Interviewer: The target is a peptidase S8/S53 domain-containing protein from Alphaproteobacteria.

Target sequence: MVVTSADAFGRLARGSNWGAKSVDIMLPAENVPVVDFRGAKGKASGSSFAVPRLAALATRILTKQPTLTTAQLKARIFERATQSPYEKNVVTVGWIPDPMRD

Starting minibinder: MPFAELVRFEDGRAIIAITDENGNIELYVIMDASVSDDEAIEIMRREARERGYDVEEEFEPPPAISELLPGVRLRFFRLRRLN

The predicted pose of the binder on its target:
Amino acid sequence: MVVTSADAFGRLARGSNWGAKSVDIMLPAENVPVVDFRGAKGKASGSSFAVPRLAALATRILTKQPTLTTAQLKARIFERATQSPYEKNVVTVGWIPDPMRD
Amino acid sequence: MPFAELVRFEDGRAIIAITDENGNIELYVIMDASVSDDEAIEIMRREARERGYDVEEEFEPPPAISELLPGVRLRFFRLRRLN
Repeated sequence: MVVTSADAFGRLARGSNWGAKSVDIMLPAENVPVVDFRGAKGKASGSSFAVPRLAALATRILTKQPTLTTAQLKARIFERATQSPYEKNVVTVGWIPDPMRD
Repeated sequence: MPFAELVRFEDGRAIIAITDENGNIELYVIMDASVSDDEAIEIMRREARERGYDVEEEFEPPPAISELLPGVRLRFFRLRRLN
């Protein structure tokens, strides 16, 4: 599964990877509040923040349905996606506007 | 069940995510490639404690999750609410 970054509205984030056939899905990953390893607060953007969000969503799905196969888990994640009102043909599936909601 | 993730990317960068009992990520800690996994785990303990968690045993990510995200190394840690 290949993920990229969207803003809070479903626009492909500037400078993020894309491809209608090569990138599966977008998750919100812009202006994420972060702490660096020394404790300094800041904000960061990038598809790398989509990874832990996807893992947390997948964990919640498996908590409710622990016997899902990888293919079934992927299908459940894709069922959460919707079409972006702003982006066409930048990813295969769409985006999950609120990956922290069930 | 609250848990922490250590995500190591192919370019050596890492992210720690602290996830609460509701499945919400409360904290992201970012690290460049110079921070080893052992150092990252110590940072995880410090940051989790500040948010009221103790870091407990490491556990295997469900295989289905690891298979969906093959380009990163995932390590999961149980958290226990201190209060």

Designer: All structures and binding changes here are computed, and none has been confirmed by measurement.

Interviewer: What do the binder substitutions R13E and V35I do?

Designer: Predicted binding stays about the same. Glutamate gives up arginine's faint contact with target S48, while isoleucine rests against target F37 as valine does. The starting sequence remains the working design.

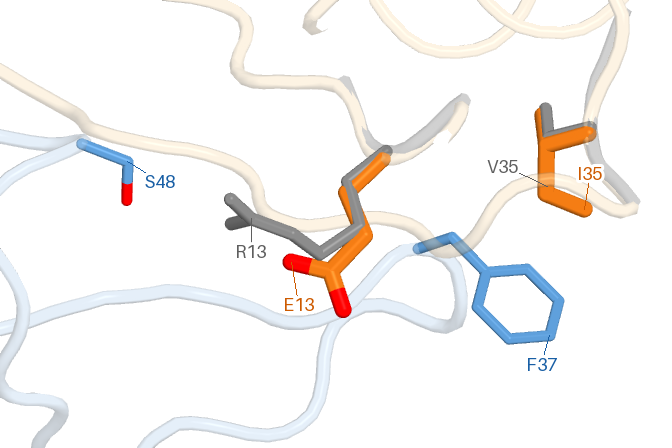
V35I and R13E with target F37 and S48; old side chains are gray, new ones orange and target residues blue. Each close-up shows one of several predicted models, with close polar atoms joined by dashes; a bond that most other predictions lack is treated as absent in the text.

Interviewer: How about I30H with L68A?

Designer: Little changes in predicted binding. Histidine keeps target V34 and F49 but loses D36 and a backbone hydrogen bond to F37. Alanine retains the backbone bond to target M1 but no longer reaches T70 or L73. Why these losses cost so little is unclear.

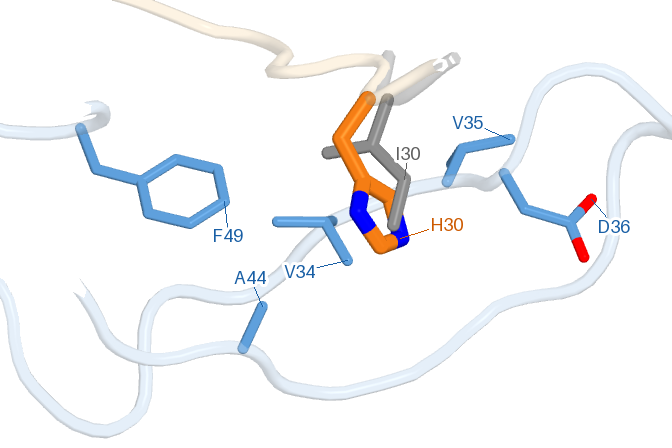
I30H with target V34, V35, D36 and F49.

Interviewer: And V35T with I65V?

Designer: The variant is predicted to bind about equally well. Threonine lets go of target F37, and the shorter valine keeps target A55 and A58 while losing T59 and L62. Binder L69 and F76 gain contacts on that helix, perhaps compensating.

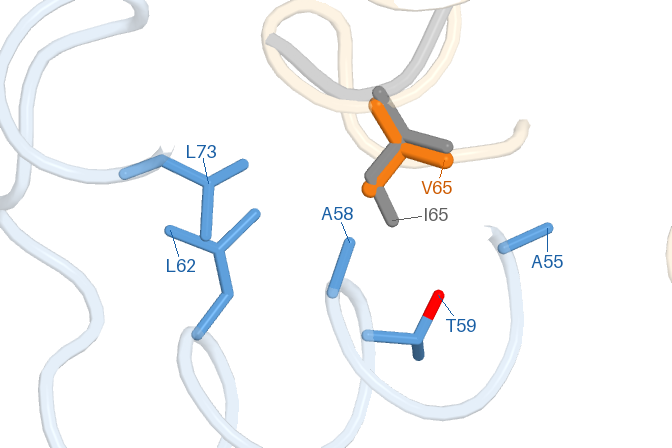
I65V with target A55, A58, T59 and L62.

Interviewer: What happens with F9W?

Designer: Predicted binding holds level. Tryptophan covers target S48 and V51, just as phenylalanine does, so the larger ring seems to add little.

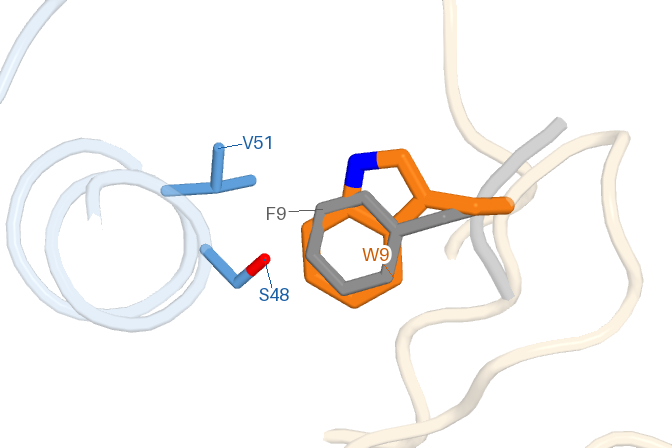
F9W with target S48 and V51.

Interviewer: What about E5I and L68F together?

Designer: They make no real difference to predicted binding. Isoleucine trades target P52 for A55 and A56. Phenylalanine extends leucine's packing to target I77 but loses the backbone bond to M1, so gains and losses may cancel.

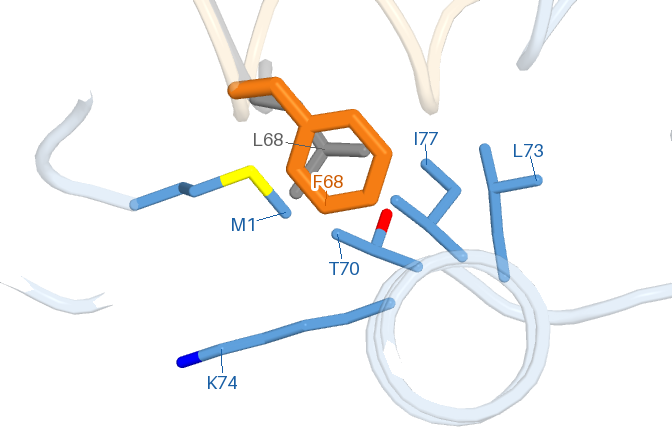
L68F with target M1, T70, L73, K74 and I77.

Interviewer: Does A64Q change anything?

Designer: The modelled binding is much the same. Glutamine keeps alanine's contact with target T70, reaches L62 and hydrogen-bonds to the backbone of target L68. That bond may barely repay the cost of pulling a polar group from water.

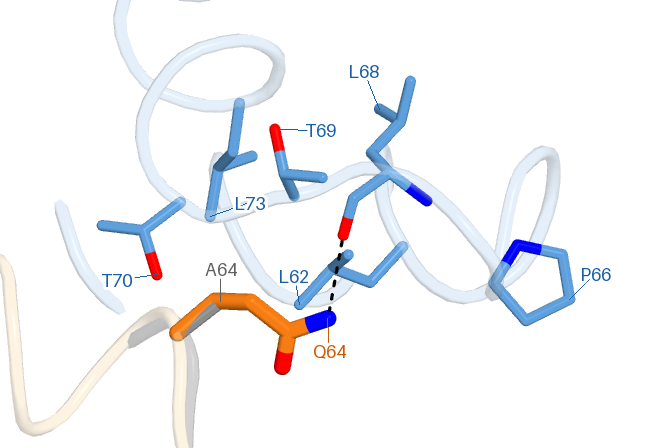
A64Q with target L62, L68 and T70.

Interviewer: How does Y28F with V29S fare?

Designer: Predicted binding is essentially unchanged. Position 28 leaves target V32, F49, P52 and R53 for V35 and F37. Its backbone bonding to target V35 passes to binder L27 and the new serine, replacing a barely engaged valine. The strand appears to shift and pair differently.

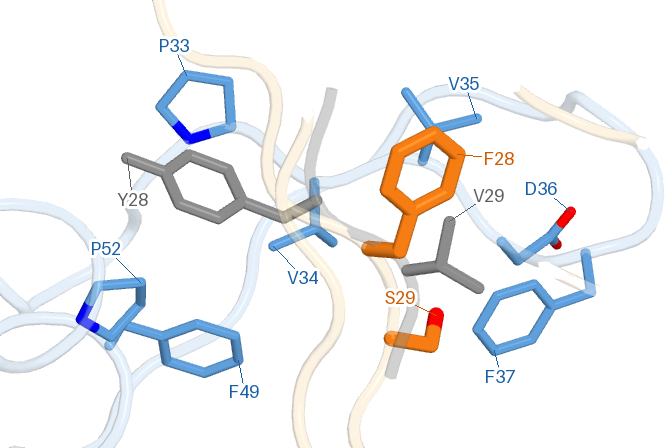
Y28F and V29S with target V35, F37, F49 and P52.

Interviewer: And V29I alone?

Designer: It is predicted to bind no better or worse. Both side chains only graze target V35 and D36, so the extra carbon probably has little to press against.

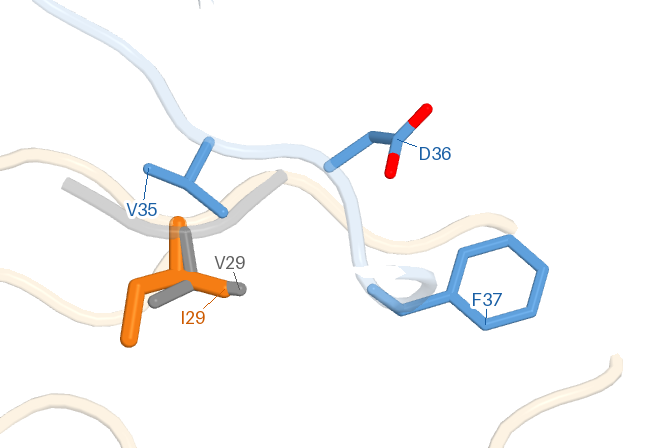
V29I with target V35, D36 and F37.

Interviewer: What comes of E47F with I65V?

Designer: The prediction is a draw. Phenylalanine settles against target V35, F37 and G39, where glutamate hardly touches, but valine again loses target T59 and L62. The working design is still the starting sequence.

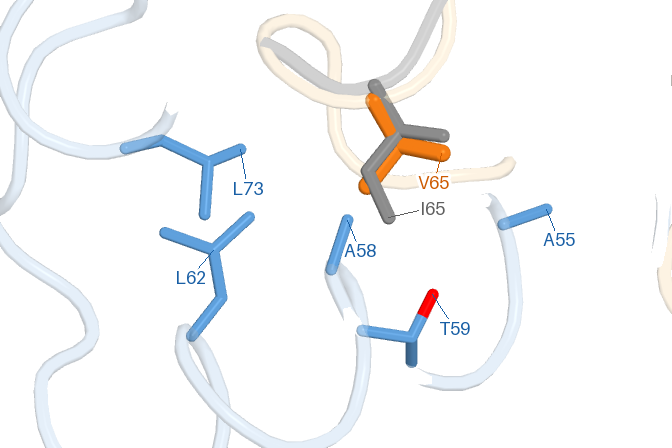
I65V with target A55, A58, T59 and L62.

Interviewer: What about N22D and N24D?

Designer: Expected binding stays where it is. Aspartate 22 only brushes target R60, as asparagine does, and position 24 loosens its contact with target M100. The added negative charge finds no steady partner.

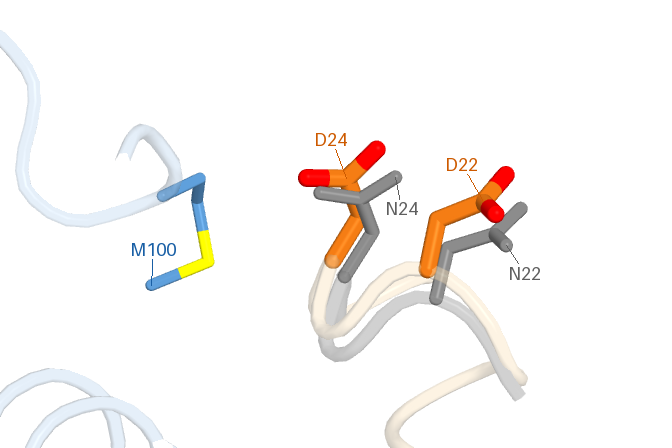
N22D and N24D with target M100.

Interviewer: What does Y28H do?

Designer: This variant is predicted to bind better and becomes the working design. Histidine keeps the packing against target V32 and F49 and the backbone pairing with V35, but drops tyrosine's contact with P52 and hydrogen bond to R53. A smaller ring may fit more comfortably, though the contacts alone don't explain the gain.

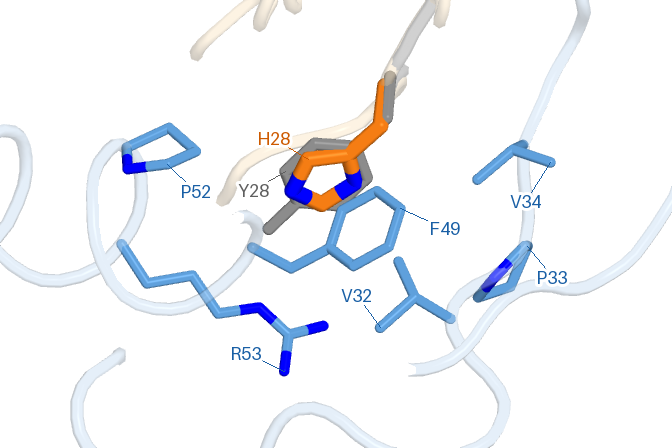
Y28H with target V32, F49, P52 and R53.

Interviewer: And L74I on that background?

Designer: It is predicted to bind worse and is set aside. Leucine has no lasting target contact, and isoleucine only skims target V51 and A55. Meanwhile, binder I65 loses target A55 and binder L68 loses T70, suggesting that branching nearer the backbone disturbs the neighboring helix in this setting.

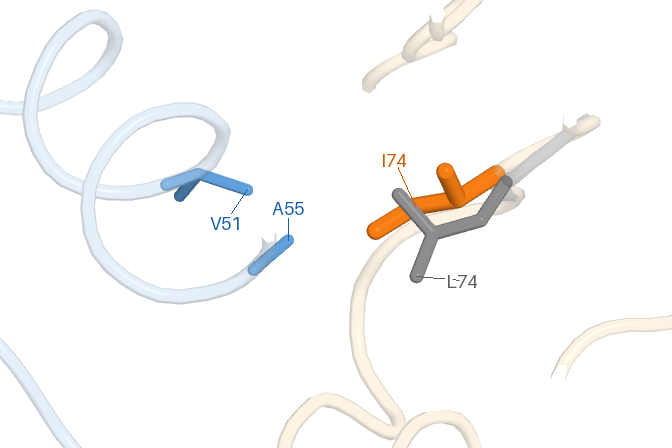
L74I with target V51 and A55.

Interviewer: What if L74I comes with P62S?

Designer: The pair is predicted to bind better, and both enter the working design. Serine touches target L62 as proline does, and isoleucine still only skims V51 and A55. Binder F59 and P61 now meet target T59, although some packing elsewhere is lost. Since L74I alone is unfavorable, P62S makes the difference here, perhaps by letting the loop relax against the target.

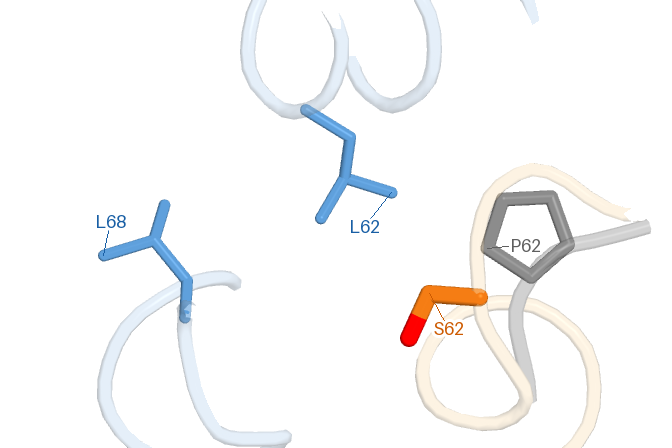
P62S with target L62 and L68.

Interviewer: How do I25L and M31F turn out?

Designer: Predicted binding barely moves, so neither is kept. Leucine gives up isoleucine's packing against target R53 and M100, and phenylalanine loses methionine's light touch on target F37. Those contacts seem dispensable.

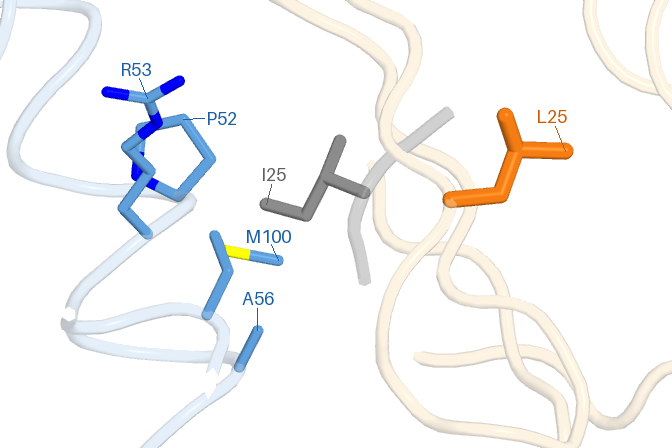
I25L with target P52, R53, A56 and M100.

Interviewer: What is the effect of I65Y?

Designer: The variant is predicted to bind worse, leaving the working design as it is. Tyrosine adds target A55 to isoleucine's A58 and L62, but binder E67 loses its hydrogen bond to target T70, and binder I30 its backbone bond to V35. Valine is tolerated here in earlier variants, so the bulky ring may be nudging the binder out of place.

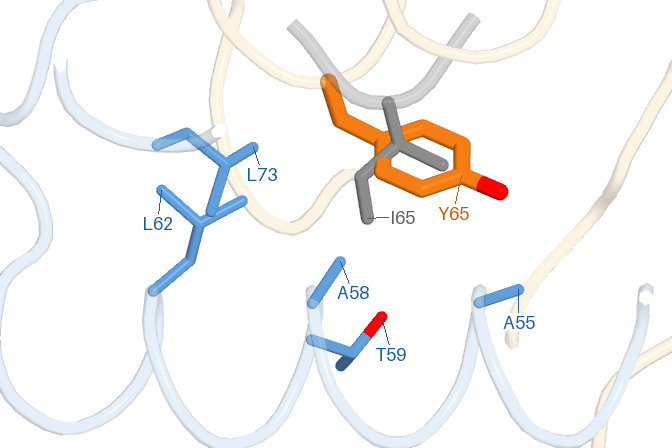
I65Y with target A55, A58, T59 and L62.

Interviewer: And I25L with R51N?

Designer: Together they are predicted to bind better, and both are carried forward. Leucine again leaves target R53 and M100, while position 51 swaps a faint contact with target V35 for one with K41. Elsewhere, binder T19, E26 and E47 gain packing against target M100, P33 and V35, respectively. Removing a positive charge near K41 might help, but R51N is never tried alone, so the credit stays with the pair.

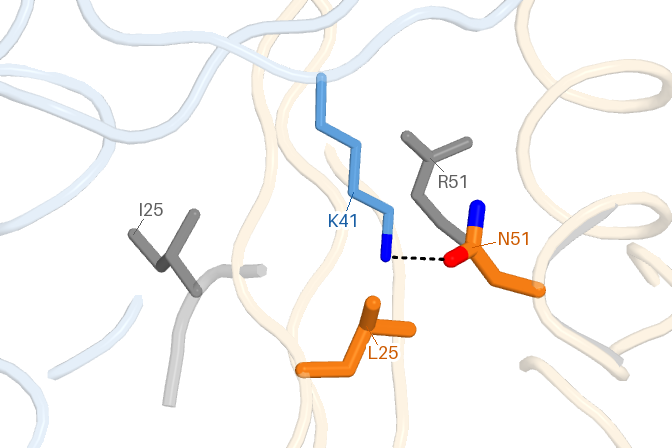
I25L and R51N with target K41, the old binder laid onto the new pose.

Interviewer: Which design comes out best overall?

Designer: That one, carrying I25L, Y28H, R51N, P62S and L74I. It is predicted to bind far better than the start, with a confidently modelled interface.

Its sequence: MPFAELVRFEDGRAIIAITDENGNLELHVIMDASVSDDEAIEIMRREARENGYDVEEEFEPSPAISELLPGVRIRFFRLRRLN

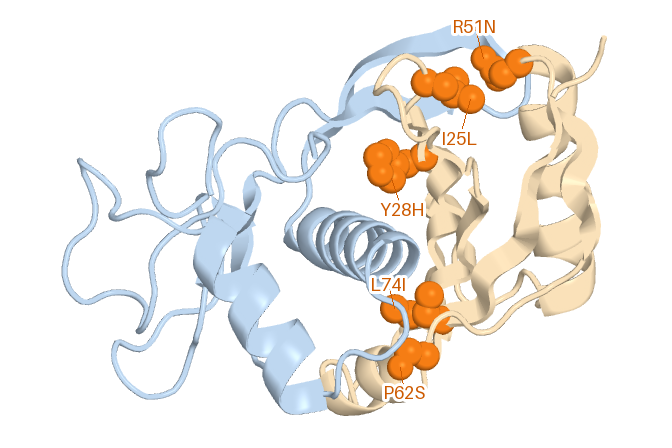
The final complex, with the target pale blue, the binder pale orange and side chains that differ from the start as orange spheres.

Interviewer: What does this target want from a binder?

Designer: The predictions favor a strand paired with the target's backbone at P33 and V35, with histidine at binder position 28 against target V32 and F49. They also favor nonpolar cover along the target's helices: binder F3, F9, I15 and I30 over the stretch from S48 to R60, a compact aliphatic residue at binder 65 against A58 and L62, and binder L68 against M1, L73 and K74.

Polar links complete the modelled interface: binder R13 to target S48, binder E26 to target R53, and binder E67 to target T70. Serine at binder 62 is favored alongside I74, and asparagine at 51 alongside L25.

The predictions argue against tyrosine at 65 and against L74I without P62S. Larger side chains at 9, 29 or 64 bring no predicted gain, so fit appears to matter more than added bulk.